Client: How can a nanobody grip a site where exposed hydrocarbon sits among both positive and negative charges? The target is a glucosamine/galactosamine-6-phosphate isomerase domain-containing protein from Yersiniaceae.

Target sequence: MRIELFPNQEQLTTQIVSDILHAMRERLRFNFAPTGGSTPLVLYQALTPHLHNNEQYHHVHYYTQDEIPLHPFENDKGVIYRHLQRHLFEPAGIPDERIHPLNGSNYSQAEQQILRDDGIDLLLLGLGSDGHIAANLPGTSFDSEARRIAVDRKNPALMAVLTNEVGDIANVPDAYFSLGIKTIMQAKNIFLLVTGEKKAPILKQALEGPLTEAIPASILRLHPACTLFADFDAAQLLTKNHGR

Starting nanobody: QVQLQESGGGLVQAGGSLRLSCAASERTFSSMNLGWFRQGPGKEREFAAAIEAEGGNTYYADSVKGRFTISRDNDKNTVYLQMNSLKPDDTAVYYCAAFVRRPRSTTTSKKTSWYWGQGTQVTVSS

Consultant: It has to cover the nonpolar surface while finding partners for the polar groups it buries. In the starting model, binder Phe37, Phe47, Tyr59, Phe99 and Trp114 together cover target Phe142, Met185, Leu211 and Leu222, while the long CDR3 loop reaches more polar ground. Numbering is sequential along each chain, with no antibody scheme. All structures and effects here come from computation, not experiment.

Client: Would you expect Val100 to Pro with Ser113 to Asp, both in CDR3, to loosen the nanobody's hold?

Consultant: Yes, the predicted hold is far looser, with no reliable pose. Val100 only grazes target Pro224, but Ser113 rests on target Gln186 and hydrogen-bonds to the backbone there and at Ala187. Aspartate may fit poorly against that backbone, and proline may strain the loop. Either could be responsible.

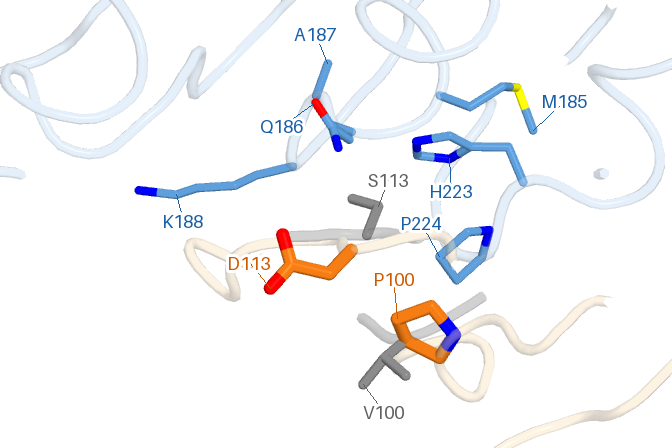
Val100 to Pro and Ser113 to Asp near target Gln186, Ala187 and Pro224, with old side chains gray, new ones orange and target residues blue. Here and below, any dashes link polar atoms that lie close in one sampled model; the text counts only contacts that most of the models share.

Client: What does Arg102 to Val, in CDR3, do to complex formation?

Consultant: It is predicted to be strongly disfavoured. Arg102 lies against target Lys188, so valine removes a pairing of like charges, yet no convincing complex forms. Arginine's long side chain may supply packing that outweighs the repulsion.

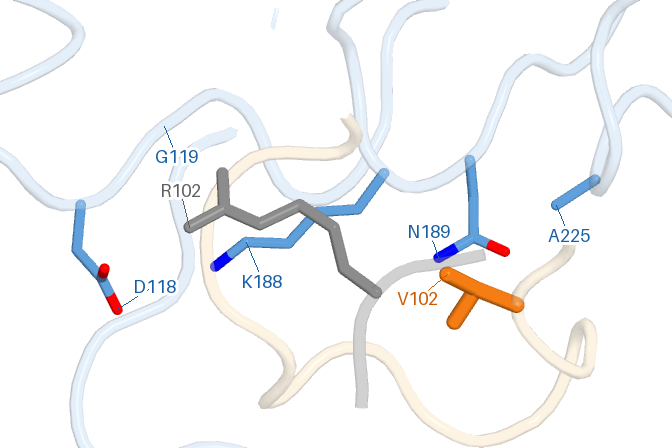
Arg102 to Val, overlaid near target Asp118 and Lys188.

Client: How does a variant with Arg102 to Lys and Thr112 to Phe compare?

Consultant: It is expected to bind far more weakly, with no dependable placement. Lysine keeps the charge beside target Lys188 but lacks arginine's flat guanidinium group. Phenylalanine puts a large ring where Thr112, also in CDR3, touches target Gln186. Lost packing or crowding could explain it.

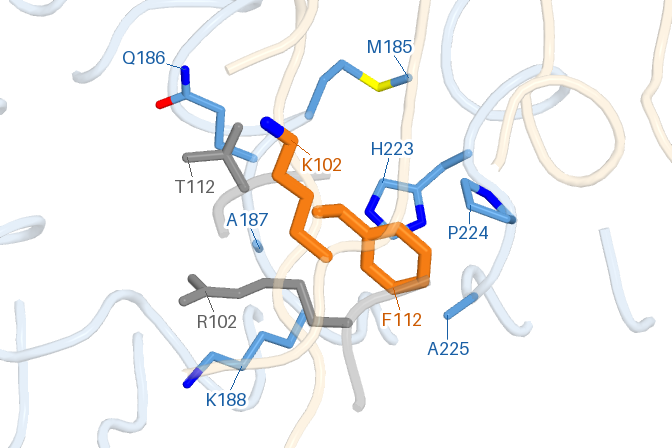
Arg102 to Lys and Thr112 to Phe near target Gln186 and Lys188.

Client: Would Ser113 to Leu alone loosen the hold?

Consultant: Yes, greatly, according to the model, which cannot settle on a pose. Leucine adds bulk and has no hydroxyl for the backbone of target Gln186 and Ala187. Together with the aspartate variant, this suggests a tight spot suited to a small hydrogen-bond donor.

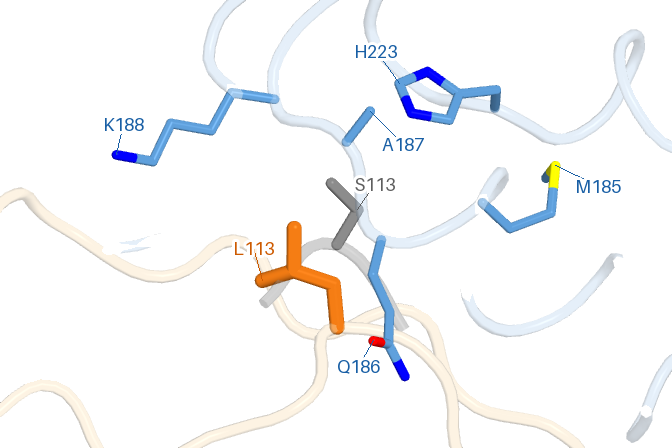
Ser113 to Leu near target Met185, Gln186 and Ala187.

Client: What do you predict for Ser109 to Arg with Lys110 to Pro, in CDR3?

Consultant: Complex formation is predicted to be favoured, and this becomes the working design. Position 109 gives up a backbone hydrogen bond to target Asp118 and brings its new charge near target Arg27. Position 110 loses faint contacts with target Leu115 and Asp118, while binder Tyr59 gains packing on target Arg221. The local changes hardly explain the gain, though proline might steady the loop.

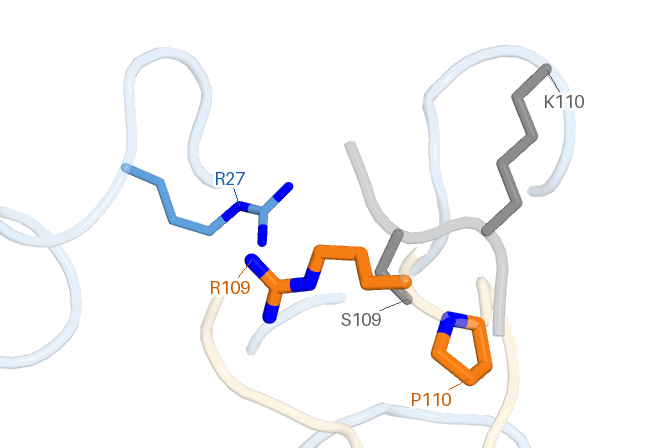
Ser109 to Arg and Lys110 to Pro, overlaid near target Arg27.

Client: How does Ala50 to Glu, in CDR2, compare with that working design?

Consultant: Predicted binding is much weaker, and no credible pose emerges. Alanine's methyl group sits against target Leu222. Glutamate probably crowds that leucine and forces a charge into a nonpolar contact.

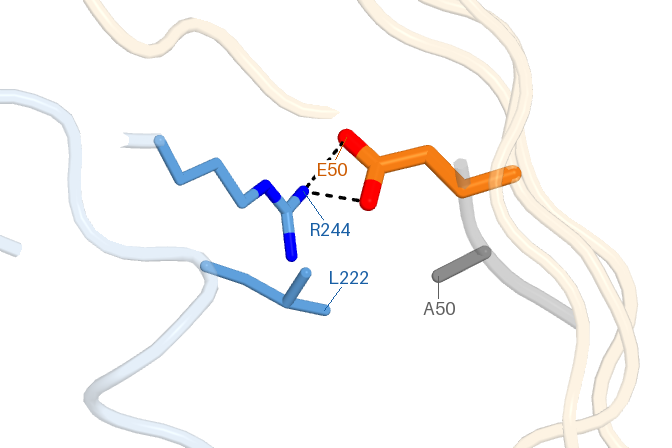
Ala50 to Glu near target Leu222 and Arg244.

Client: Would Glu52 to Arg, in the same loop, loosen the hold?

Consultant: Yes, the modelled hold is far looser, with the placement left uncertain. Glu52 only brushes target Arg221, but reversing its charge plausibly turns attraction into repulsion. Even a light contact can restrict which charge is acceptable.

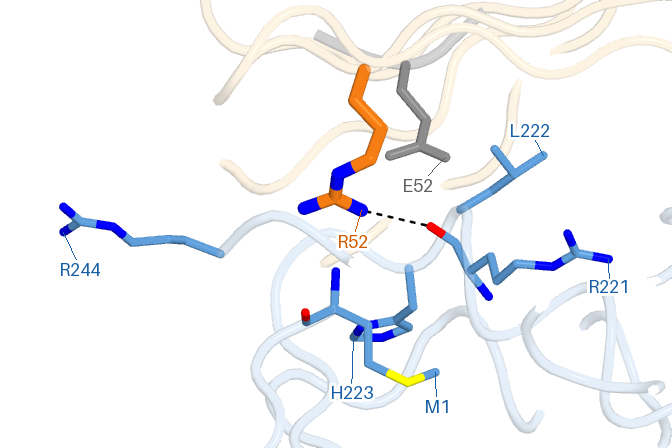
Glu52 to Arg near target Arg221, His223 and Arg244.

Client: What happens to the complex with Arg101 to Ile and Lys111 to Phe, in CDR3?

Consultant: Its formation is predicted to be heavily disfavoured, leaving no trustworthy pose. Arg101 hydrogen-bonds to the backbone of target Pro224, which an isoleucine side chain cannot do. Lys111 lies against target Leu115, where a ring may fit differently. The two effects cannot be separated.

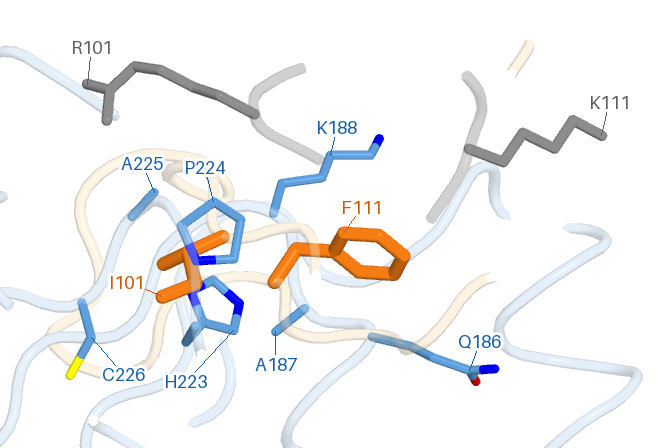
Arg101 to Ile and Lys111 to Phe, overlaid near target His223, Pro224 and Ala225.

Client: How does the variant with Thr106 to Gly and Thr108 to Asn bind?

Consultant: More tightly, by prediction, so both mutations join the working design. Neither CDR3 position has a lasting target contact before or after. Elsewhere, binder Arg101 gains packing on target Ala225, and binder Arg104 packs on target Glu26 and hydrogen-bonds to its backbone. Glycine and asparagine allow turns that threonine resists, so the loop may seat these arginines better.

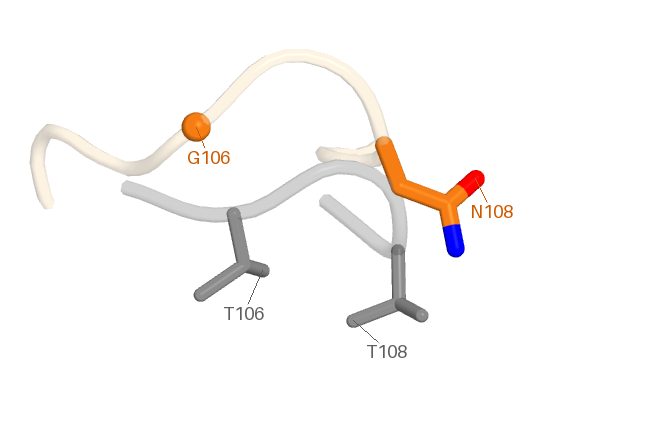
Thr106 to Gly and Thr108 to Asn, with no target residue close enough to draw.

Client: Would you expect Phe99 to Leu with Arg104 to Tyr, in CDR3, to loosen the hold?

Consultant: Yes, a large loss is predicted, and the binder finds no clear position. Phe99 spans target Met185 and Leu222, which the smaller leucine may cover less well. Tyrosine cannot reproduce the salt bridge from Arg104 to target Glu26. Either loss might be enough.

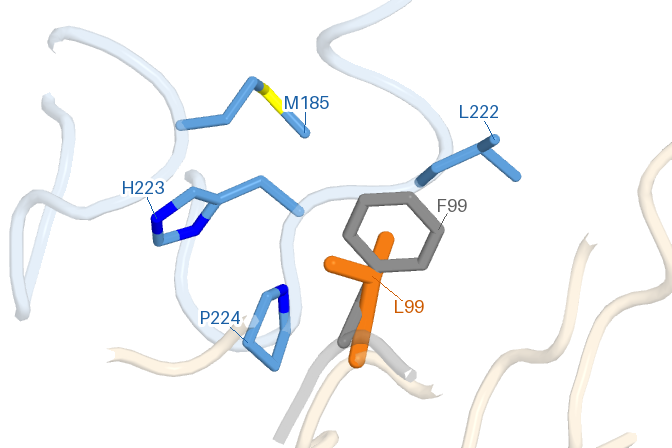
Phe99 to Leu near target Met185, Leu222 and Pro224.

Client: What about complex formation with Val100 to Pro and Lys111 to Gly?

Consultant: It is predicted to be disfavoured. Proline presses on target Pro224 where valine only grazes it, and position 111 has no stable contact either way. The binder shifts, so its Phe37 gains target Ile219 and Leu222, and its Glu44 meets target Glu213. However, binder Asn33 loses its hydrogen bond to the Leu222 backbone, and binder Arg45 loses its bonds to target Ser141 and Asp143. The added packing apparently fails to repay those polar links.

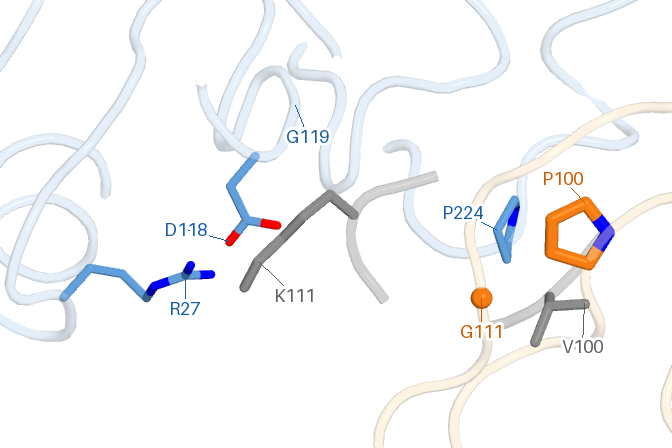
Val100 to Pro and Lys111 to Gly near target Asp118 and Pro224.

Client: How does Arg109 to Glu with Ser113 to His compare?

Consultant: Binding is expected to be far weaker, with no well-defined pose. Arg109 now lies near target Arg27 and Lys188, so glutamate looks attractive on charge alone. But histidine replaces the serine fitted against target Gln186 and Ala187. Crowding there would agree with the other Ser113 variants, although glutamate may also contribute.

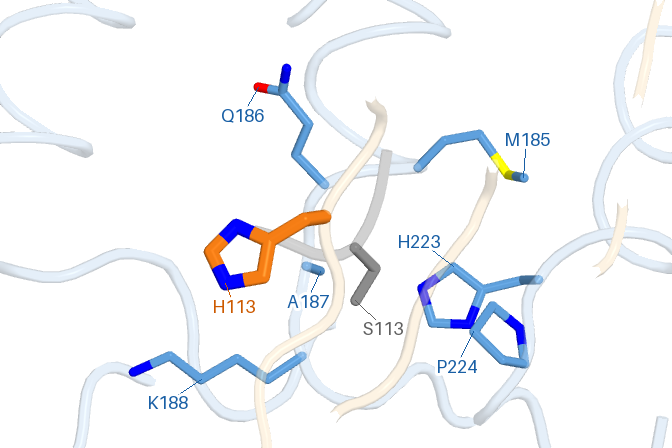
Ser113 to His near target Gln186, Ala187 and Lys188.

Client: Would Thr112 to Ser loosen the hold?

Consultant: No, it is predicted to tighten it, and the working design takes on Ser112. Threonine only packs against target Gln186, whereas serine hydrogen-bonds to it. Binder Arg102 also gains a bond to the Gln186 backbone, although binder Arg104 and Ser113 lose theirs to the backbones of target Glu26 and Ala187, respectively. Dropping the methyl group probably lets the hydroxyl find a better angle.

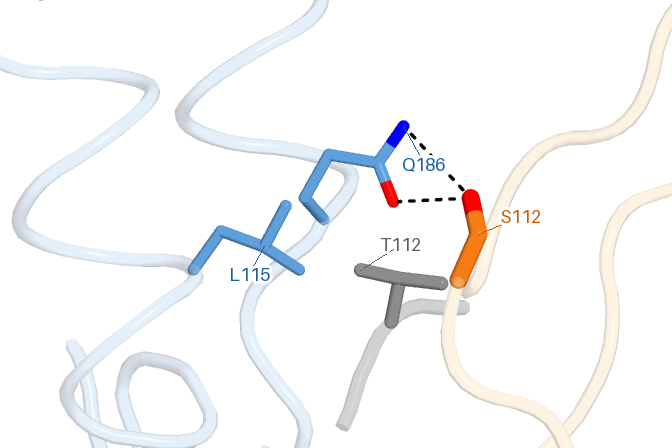
Thr112 to Ser near target Leu115 and Gln186.

Client: What do you predict for Arg101 to Tyr with Lys111 to Phe?

Consultant: Complex formation is computed to be strongly disfavoured. Arg101's packing and hydrogen bond at target Pro224 disappear, and the binder adopts another pose. Tyr101 meets target Leu70, Val79, Arg82 and the Glu165 backbone, while position 111 goes from no lasting contact to skimming target Val166 and Gly167. Arg101 may help locate the loop, but both variants that replace it also carry Phe111, so the cause stays open.

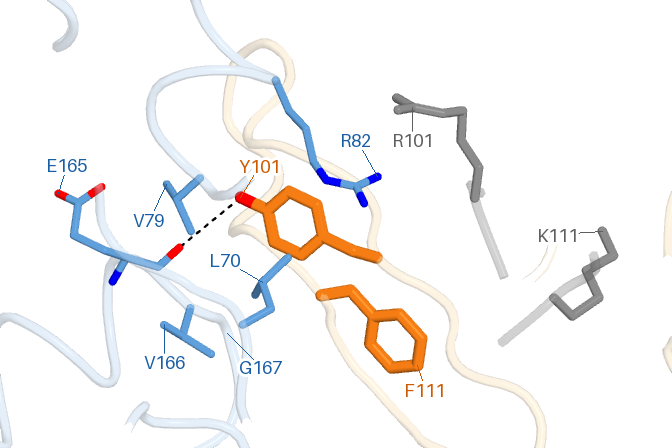
Arg101 to Tyr and Lys111 to Phe, overlaid near target Leu70, Val79, Arg82 and Glu165.

Client: How does a variant with Asn33 to Ala, in CDR1, and Ser112 to Thr bind?

Consultant: Far more weakly in the prediction, without a reliable pose. Asn33 lies against target Leu222 and hydrogen-bonds to its backbone, a bond alanine's side chain cannot make. Thr112 undoes the mutation that brought the bond to target Gln186. Since earlier designs dock with threonine, losing Asn33 is probably the larger problem.

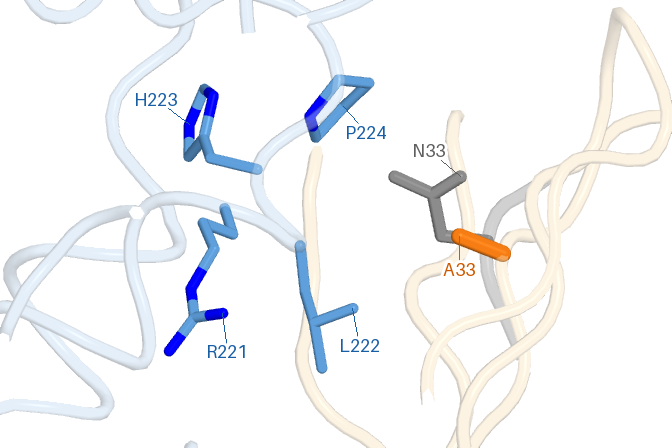
Asn33 to Ala near target Arg221, Leu222 and His223.

Client: Would Arg102 to Asp with Trp114 to Phe, in CDR3, loosen the hold?

Consultant: Yes, drastically in the model, which yields no convincing complex. Aspartate complements target Lys188 in charge, but would forfeit arginine's packing there and its bond to the Gln186 backbone. Phenylalanine offers less surface than Trp114, which covers target Phe142, Lys182 and Met185. Both could matter.

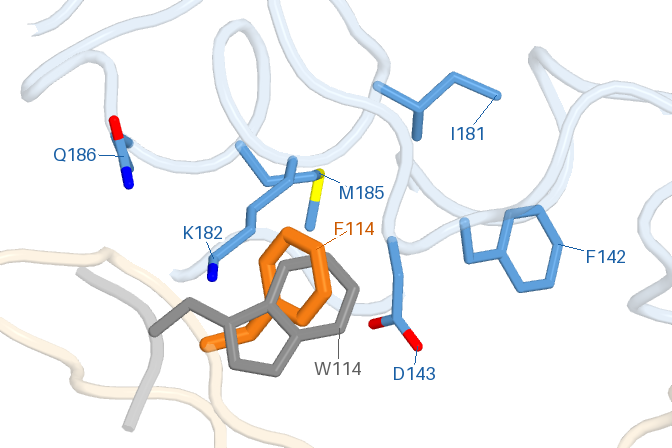
Trp114 to Phe near target Phe142, Lys182 and Met185.

Client: Which design comes out best overall?

Consultant: The one combining Thr106 to Gly, Thr108 to Asn, Ser109 to Arg, Lys110 to Pro and Thr112 to Ser. Its interface is confidently modelled, and its predicted binding is far better than at the start.

Final sequence: QVQLQESGGGLVQAGGSLRLSCAASERTFSSMNLGWFRQGPGKEREFAAAIEAEGGNTYYADSVKGRFTISRDNDKNTVYLQMNSLKPDDTAVYYCAAFVRRPRSGTNRPKSSWYWGQGTQVTVSS

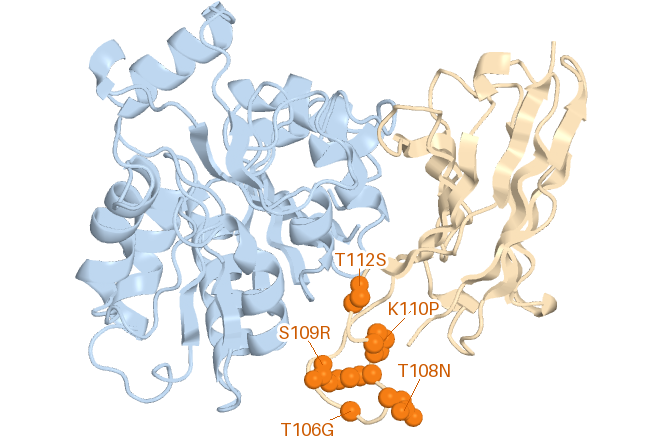
The whole final complex, with the target pale blue, the binder pale orange and the changed side chains as orange spheres.

Client: What does this target want from a binder?

Consultant: The predictions favour aromatic cover for its nonpolar patch. Binder Phe37, Phe47 and Trp114 meet target Phe142, Phe47 and Tyr59 meet Leu211, and Phe99 spans Met185 and Leu222. Beside that leucine, they favour a small side chain at binder position 50 and a hydrogen-bonding asparagine at 33. Target Gln186 is best served by serines at 112 and 113.

Around the edge, the favoured design uses arginines. Binder Arg45 forms a salt bridge with target Asp143, Arg104 with Glu26 and Asp121, and Arg109, in the final model, with Asp118. Binder Arg101 and Arg102 bond to the target backbone at Pro224 and Gln186.

The predictions argue against glutamate at 50, arginine at 52, bulk at 113, and replacing Arg102 merely because it neighbours a lysine. Evidence from paired mutations is less certain, but it favours keeping these contacts and adjusting the nearby CDR3 residues that may help position them.